The site on phosphoribosylglycinamide formyltransferase from Gammaproteobacteria posed a problem of mixed chemistry. Greasy side chains lay among charged ones and polar loop backbone, so a binder had to cover nonpolar surface without stranding groups that needed hydrogen bonds. All structures and binding outcomes here were computed predictions, never measurements.

The target: MANKISLAVLISGNGSNLQAIIDNIKNQKLKADIKIVISNNIDAPGLEKAKASNIKTTCINHKNFKSRELFDDEIIKEIEDQDVDLIVLAGFMRVLSSKFVNKYKRKIINIHPSLLPKYPGLNTHEKVIENNDIEHGVTVHLVEEGLDSGPIIGFAKLKIHENEDEESLKKRIHKLEHFIYPKIISEIQEKKIKIENKIYHEGNIYKHGKEFFI

The starting minibinder, 71 residues long: MSKYVVNISPYTGEFVFIDFMKSLDEEEKEIFKKAGISLDPDKINAEALDKLTDEQLDIIEDVVQKKFGDE

Co-folded model of the target and the binder:
């Protein structure tokens, strides 16, 4: 506990970022303990990835709940039993209630495949190509009230290849995600990143988040 | 109003929602119409989002998952 960070990971689908976190724990690049993986979808392949690594899994079917707050209450119950330090959204496609977000204020992180504030929505890979952008990237941010937005912790970027198609760009961005997400969790564990009233990187404040390099 | 606006905060997500609504195909538009979800771009704002029922928001999220969820 004292030298490991305890995680709850929420997924809805494939869980490739979950697998990247697992891999970084297994190869000792990240000192973390994934206490639980929670999915709203029983068929999410990420659940099988968690089970293959002997991680506790729970599926909480959102359709069994009368309200979104009651669904979130059940997630809270599962997380509280595990005593976690950080909640990691890894392809979790549900908007969280204000109750959930306020209970875990400053403890929820998300990853978004763009250089926020650019392209805060969906389909970012197509948009950067359509707009002839020369770079693309990934942003890790705190989740505060609202969709895919909150104080930026860090980002990583790459240069788009000449005539690169969406499929190629998407694959390269996935690799960038798999680098930065475990890296940021590791730096939080190491206390190089301190999430207080502001986000500090070794005592410094980065107005637009800190850039990370492979 | 203020709780729902803050909870689903179209202030940070309003751009995302408008952009998503423009991407719908005809089958998806029909699903939204049957669920009572407005497709009028002039009515897609913070006040309208705050009035969505939990079931309507679930329908929106299911479509988002199908279109864009590969994580």
């Amino acid at each position: 506990m004292a030298n490991k960070i305890s995680l709850a990971v929420l997924i809805s689908g494939n869980g490739s970022n979950l697998q990247a976190i697992i891999d970084n724990i297994k190869n000792q690049k990240l000192k973390a303990d994934i206490k639980i993986v929670i999915s709203n979808n029983i068929d999410a392949p990420g659940l099988e990835k968690a089970k293959a690594s002997n991680i506790k899994t729970t599926c909480i079917n959102h359709k069994n709940f009368k309200s979104r707050e009651l669904f979130d209450d059940e997630i809270i119950k599962e997380i509280e039993d595990q005593d976690v330090d950080l909640i990691v959204l890894a392809g979790f496609m549900r908007v969280l209630s204000s109750k959930f977000v306020n209970k875990y204020k400053r403890k929820i992180i998300n990853i978004h495949p763009s250089l926020l504030p650019k392209y805060p929505g969906l389909n970012t890979h197509e948009k950067v190509i359509e707009n002839n952008d020369i770079e693309h990237g990934v942003t890790v941010h705190l989740v505060e009230e609202g969709l895919d937005s909150g104080p930026i912790i860090g980002f990583a970027k790459l240069k788009i290849h000449e005539n690169e198609d969406e499929e190629s760009l998407k694959k390269r961005i996935h690799k960038l995600e798999h680098f930065i997400y475990p890296k940021i969790i590791s730096e939080i564990q190491e206390k190089k990143i301190k999430i207080e009233n502001k986000i500090y990187h070794e005592g410094n404040i980065y107005k637009h988040g800190k850039e990370f390099f492979i | 109003m203020s709780k729902y606006v803050v909870n689903i905060s179209p202030y940070t997500g309003e751009f995302v929602f408008i952009d998503f609504m423009k991407s719908l195909d005809e089958e998806e538009k029909e699903i939204f119409k049957k669920a009572g979800i407005s497709l009028d771009p002039d009515k897609i704002n913070a006040e309208a989002l705050d009035k969505l029922t939990d079931e309507q928001l679930d329908i929106i999220e299911d479509v988002v998952q199908k279109k864009f969820g590969d994580e």

Each candidate added binder mutations to the best version so far, the working design, and was compared with it.

A quick pass on V16W+L57S suggested no real change in predicted binding. In helix 1, the bulky tryptophan touched target G121 and L122 instead of P120 and G121. In helix 4, serine gave up most of leucine's contact with target R68. The effects may have offset each other, and neither mutation was kept.

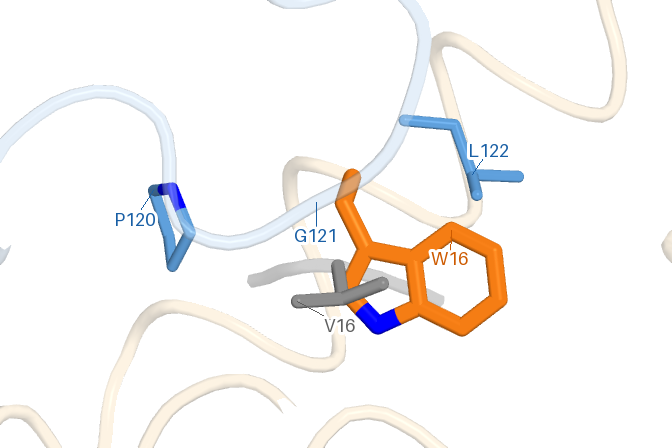
V16W beside target P120, G121 and L122, with the old side chain gray, the new one orange and target residues blue. Only one of the repeated predictions is pictured each time, with dashes for its possible hydrogen bonds; the description keeps to bonds found in a majority of the models.

With V6L+V16A, the working design was outperformed in predicted binding. Loop position 6 had no lasting contact before or after, and alanine only grazed target G121 and L122. However, the binder shifted, bringing its I8 against target M93 and its S9 against target L89 and G91. That repositioning may explain the gain, and both mutations were carried forward.

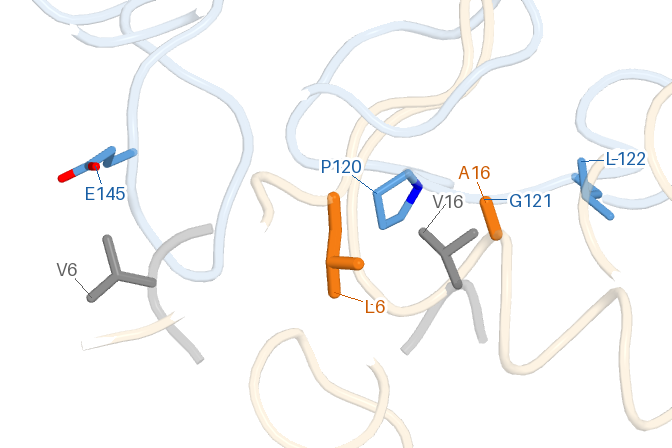
V6L+V16A with target P120, G121, L122 and E145.

V5L+E14V was tried, and modelled binding dropped. The binder's loop residue V5 had paired backbones with target L96 while nestling against V101 and E145, whereas E14 in helix 1 had only brushed target L147. Leucine may have crowded a snug spot, but the candidate could not be placed reliably.

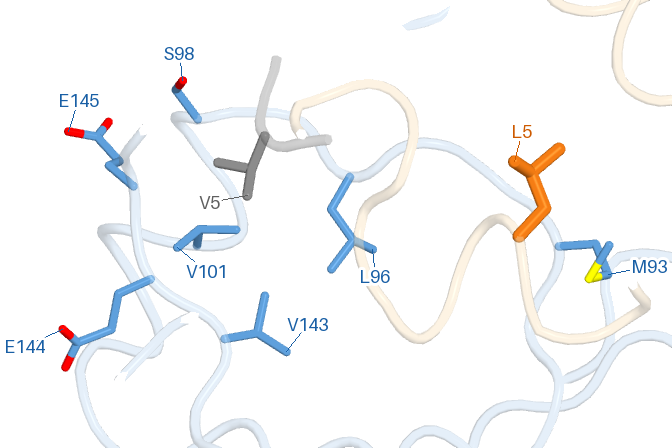
V5L laid onto the earlier pose, near target L96, V101 and E145.

F17Y+F68L seemed to hurt predicted binding. In helix 1, tyrosine lost phenylalanine's contact with target V95, perhaps because its hydroxyl suited that greasy surface poorly. In helix 4, leucine still met target L122 and added M93. Binder residues 10 through 12 also lost contacts, so the cost may have been spread out.

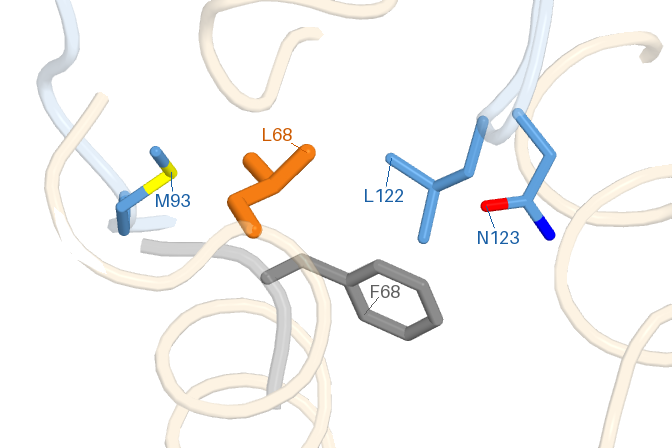
F68L beside target M93, L122 and N123.

Against D19E+L57Y, the working design remained the better predicted binder by far. D19 in helix 1 had formed a salt bridge with target K127 and a hydrogen bond to the L122 backbone, while binder L57 had leaned on target R68. No trustworthy pose emerged. Glutamate kept the charge, so its extra length or tyrosine's bulk was a plausible culprit.

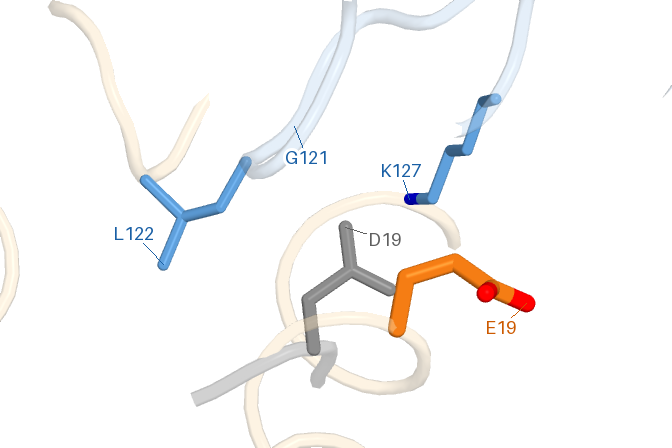
D19E with target G121, L122 and K127.

Trying I8Y+E71L lowered computed binding. The binder's loop residue I8 had rested on target M93 and V95, and its terminal E71 had hydrogen-bonded to target N14, S16 and N17. Tyrosine may have been too large for isoleucine's place, though the modelled arrangement was too uncertain to tell.

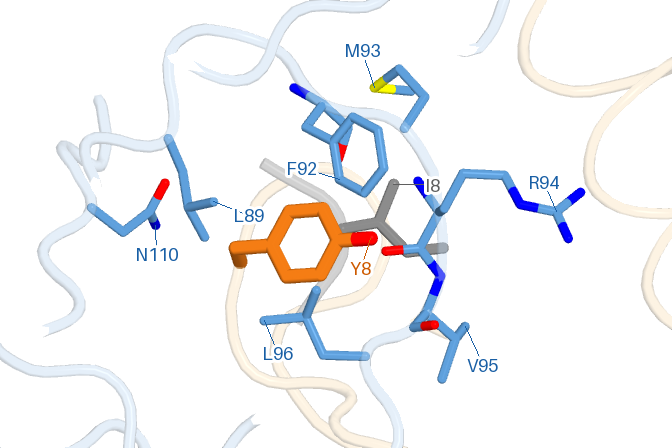
I8Y overlaid on the earlier pose, among target F92, M93, R94 and V95.

A quick look at Y4V+E14Q pointed to weaker predicted binding. In the binder's opening loop, Y4 had lain against target R68 and V95, a span that valine probably could not cover. Binder E14 had little contact to lose, but without a dependable pose neither mutation could be singled out.

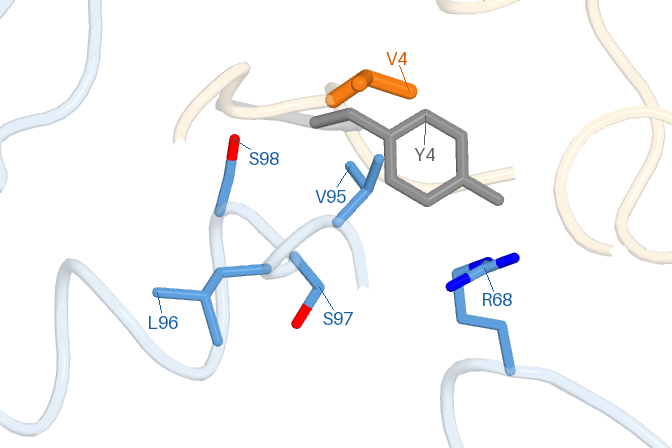
Y4V near target R68, V95 and S97.

Faced with F15Y+F68L, the working design stayed ahead in predicted binding. F15 in helix 1 had covered target P120, and binder F68 had covered target L122. Adding a hydroxyl to one ring and replacing the other may have disturbed that packing, although the new contacts were unresolved.

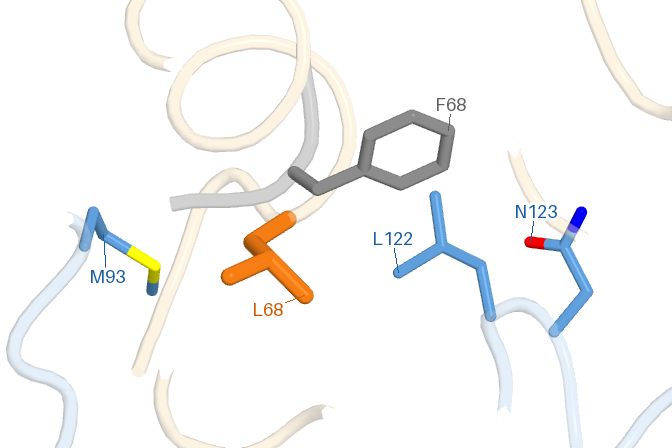
F68L shown with target M93, L122 and N123.

When A16D+D19M was tried, modelled binding fell. Methionine could not preserve binder D19's salt bridge to target K127, and aspartate put a charge where alanine had skimmed target G121 and L122. Moving the acid along helix 1 apparently did not compensate, and no clear binding position emerged.

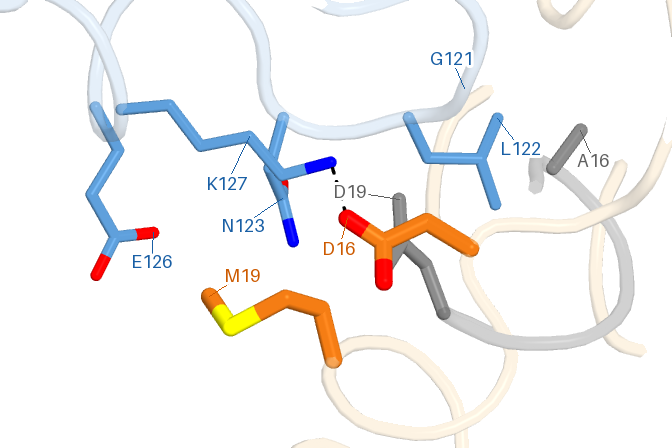
A16D+D19M beside target G121, L122 and K127.

D62N+D70L appeared to weaken predicted binding. D62 in helix 4 had hydrogen-bonded to target H62, and D70 in the binder's tail had paired with target K170. Removing both negative charges may have cost attraction, but there was no reliable structure to check.

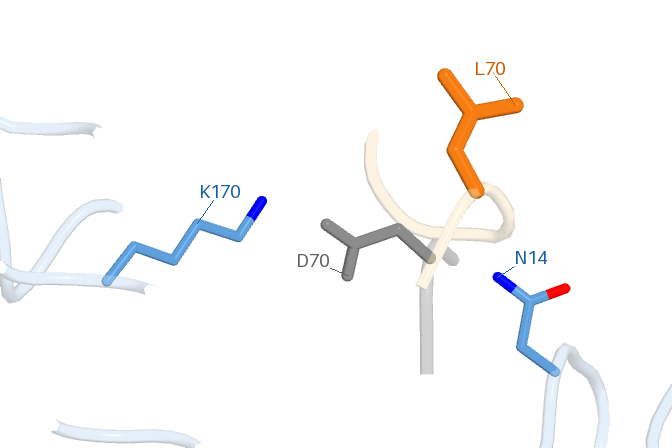
D70L with target N14 and K170.

With S9G+F15Q, the working design was outperformed by a wide margin in predicted binding. Glycine gave up the loop serine's contacts with target L89, G91 and N110 but kept the backbone hydrogen bond to F92. Glutamine retained phenylalanine's contact with target P120 and added G121, while binder T12 gained backbone pairing with target P120.

A smaller, more flexible residue may have let the loop settle, or glutamine may have better suited the nearby target backbone. Their contributions could not be separated, and both were carried forward.

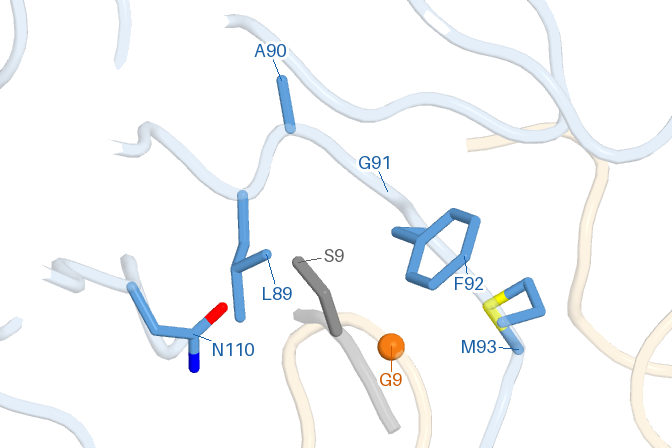
S9G among target L89, G91, F92 and N110.

E14L+F68V was tried, and computed binding declined. Leucine turned a faint touch on target L147 into packing and a backbone hydrogen bond, but valine left target L122 for M93. Binder T12 also lost its packing against target H112. Those losses may have outweighed the added contacts.

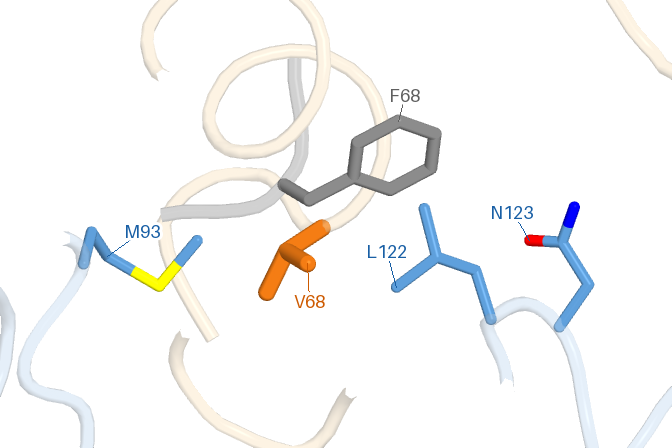
F68V near target M93, L122 and N123.

A quick pass on T12D+A16I suggested a large loss of predicted binding. The loop threonine had sat against target H112, H141 and S149. Aspartate hydrogen-bonded to both histidines, and isoleucine packed against target L122, so the contacts alone did not explain the drop. Pulling a charged group away from water may have cost more than its new bonds returned.

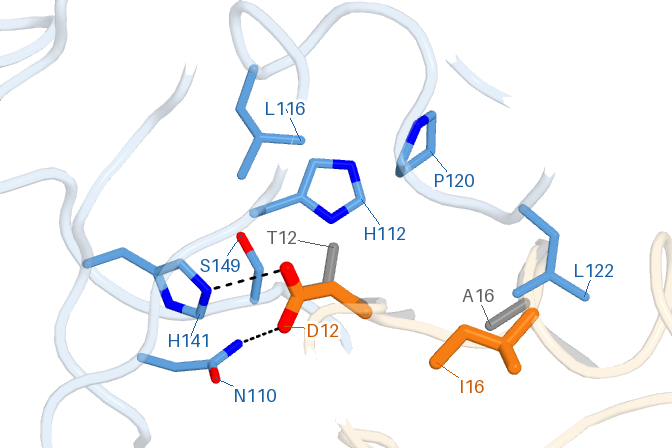
T12D+A16I with target H112, L122, H141 and S149.

With P10I+D58Y, the working design was roughly matched in predicted binding. In the loop, isoleucine added packing against target I111 and P113 but lost a backbone hydrogen bond to N110. In helix 4, tyrosine lay against target H62 and R68, giving up aspartate's salt bridges to R68 and R94. Packing seemingly balanced the polar losses, and neither mutation was kept.

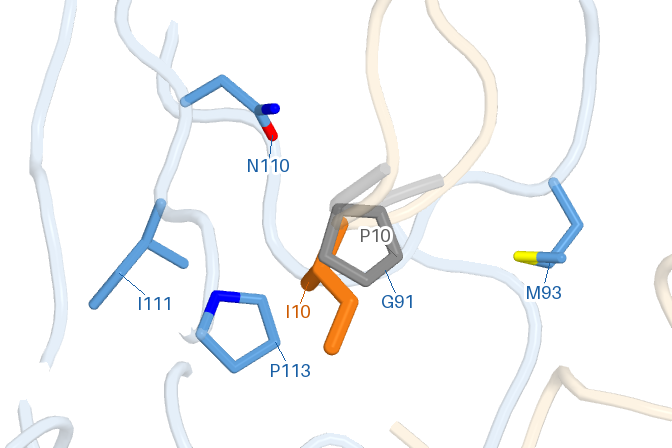
P10I beside target N110, I111 and P113.

P10F+F68H was tried, and modelled binding dropped. Phenylalanine reached target A90, G91 and I111 but lacked proline's backbone bond to N110. Histidine still touched target L122, though its more polar ring was probably a poorer partner for leucine. Binder T12 and D70 also lost hydrogen bonds.

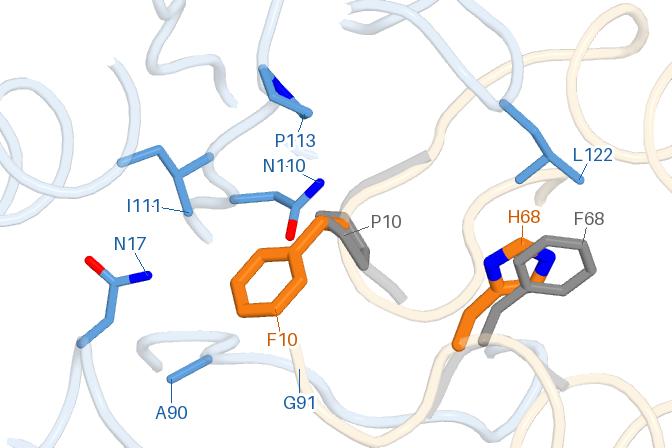
P10F+F68H near target A90, G91, I111 and L122.

T12D+E71Y seemed to hurt predicted binding badly. At the binder's tail, tyrosine traded a salt bridge with target K170 for hydrogen bonds to N14 and E177. Aspartate bonded to target H141 but lost threonine's packing against both histidines. A second large drop involving T12D cast suspicion on that charge, although it had not been tested alone.

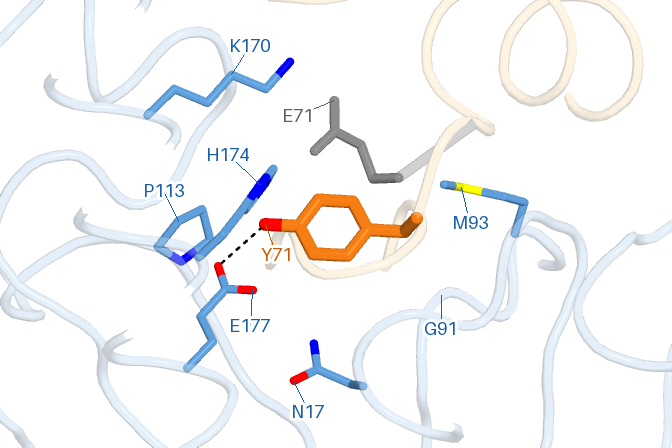
E71Y with target K170, H174 and E177.

With A16V+D58N, the working design was surpassed as a predicted binder. Restoring valine turned a light touch on target G121 and L122 into firm contact. Asparagine stayed against target H62 and replaced the salt bridges to R68 and R94 with hydrogen bonds. Binder N7 and I8 gained contacts, while T12 lost its bonds to target P120. Fuller packing may have helped, and both mutations were kept.

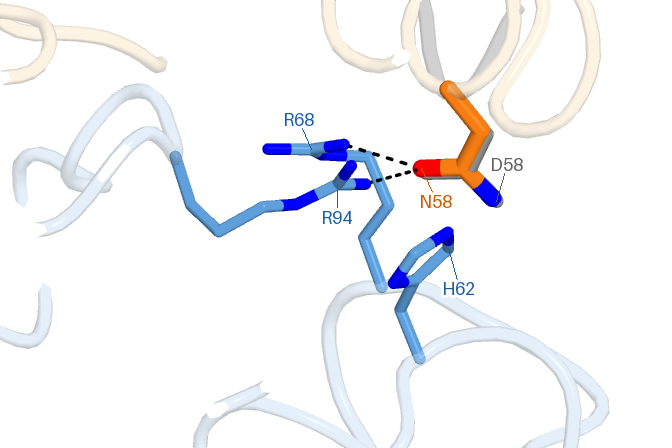
D58N among target H62, R68 and R94.

That candidate was the best overall. It differed from the start by V6L+S9G+F15Q+D58N and was predicted to bind far better, with a confidently modelled interface.

The final design: MSKYVLNIGPYTGEQVFIDFMKSLDEEEKEIFKKAGISLDPDKINAEALDKLTDEQLNIIEDVVQKKFGDE

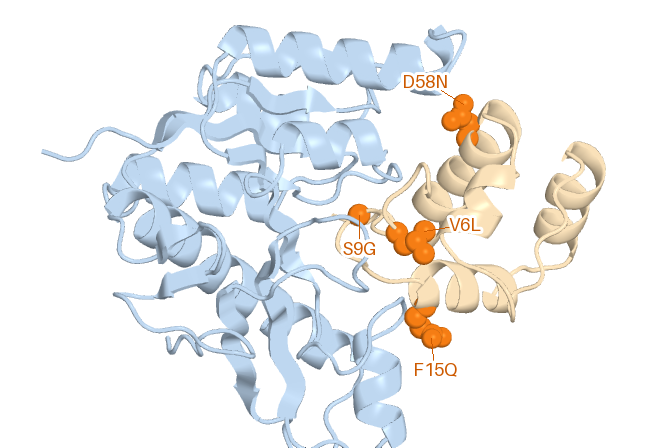
The final complex, with the target pale blue, the binder pale orange and the side chains that differ from the start as orange spheres.

For this target, the predictions favored a binder whose opening loop made backbone hydrogen bonds along target F92, L96 and S98. That loop carried an aromatic Y4, branched nonpolar V5 and I8, a tiny G9 and a neutral T12 beside the target histidines. In helix 1, polar Q15 and modestly sized V16 covered target P120 through L122, while the short acid D19 met target K127. In helix 4, polar N58 and acidic E61 and D62 faced target H62, R68 and R94. Binder F17 and F68 supplied nonpolar rings for target V95 and L122.

Because mutations came in pairs, the warnings remained tentative. The predictions disfavored candidates that enlarged binder positions 5 or 8, shrank Y4 or replaced either of those phenylalanines. The steepest predicted losses came with D19E+L57Y and with a negative charge at binder position 12.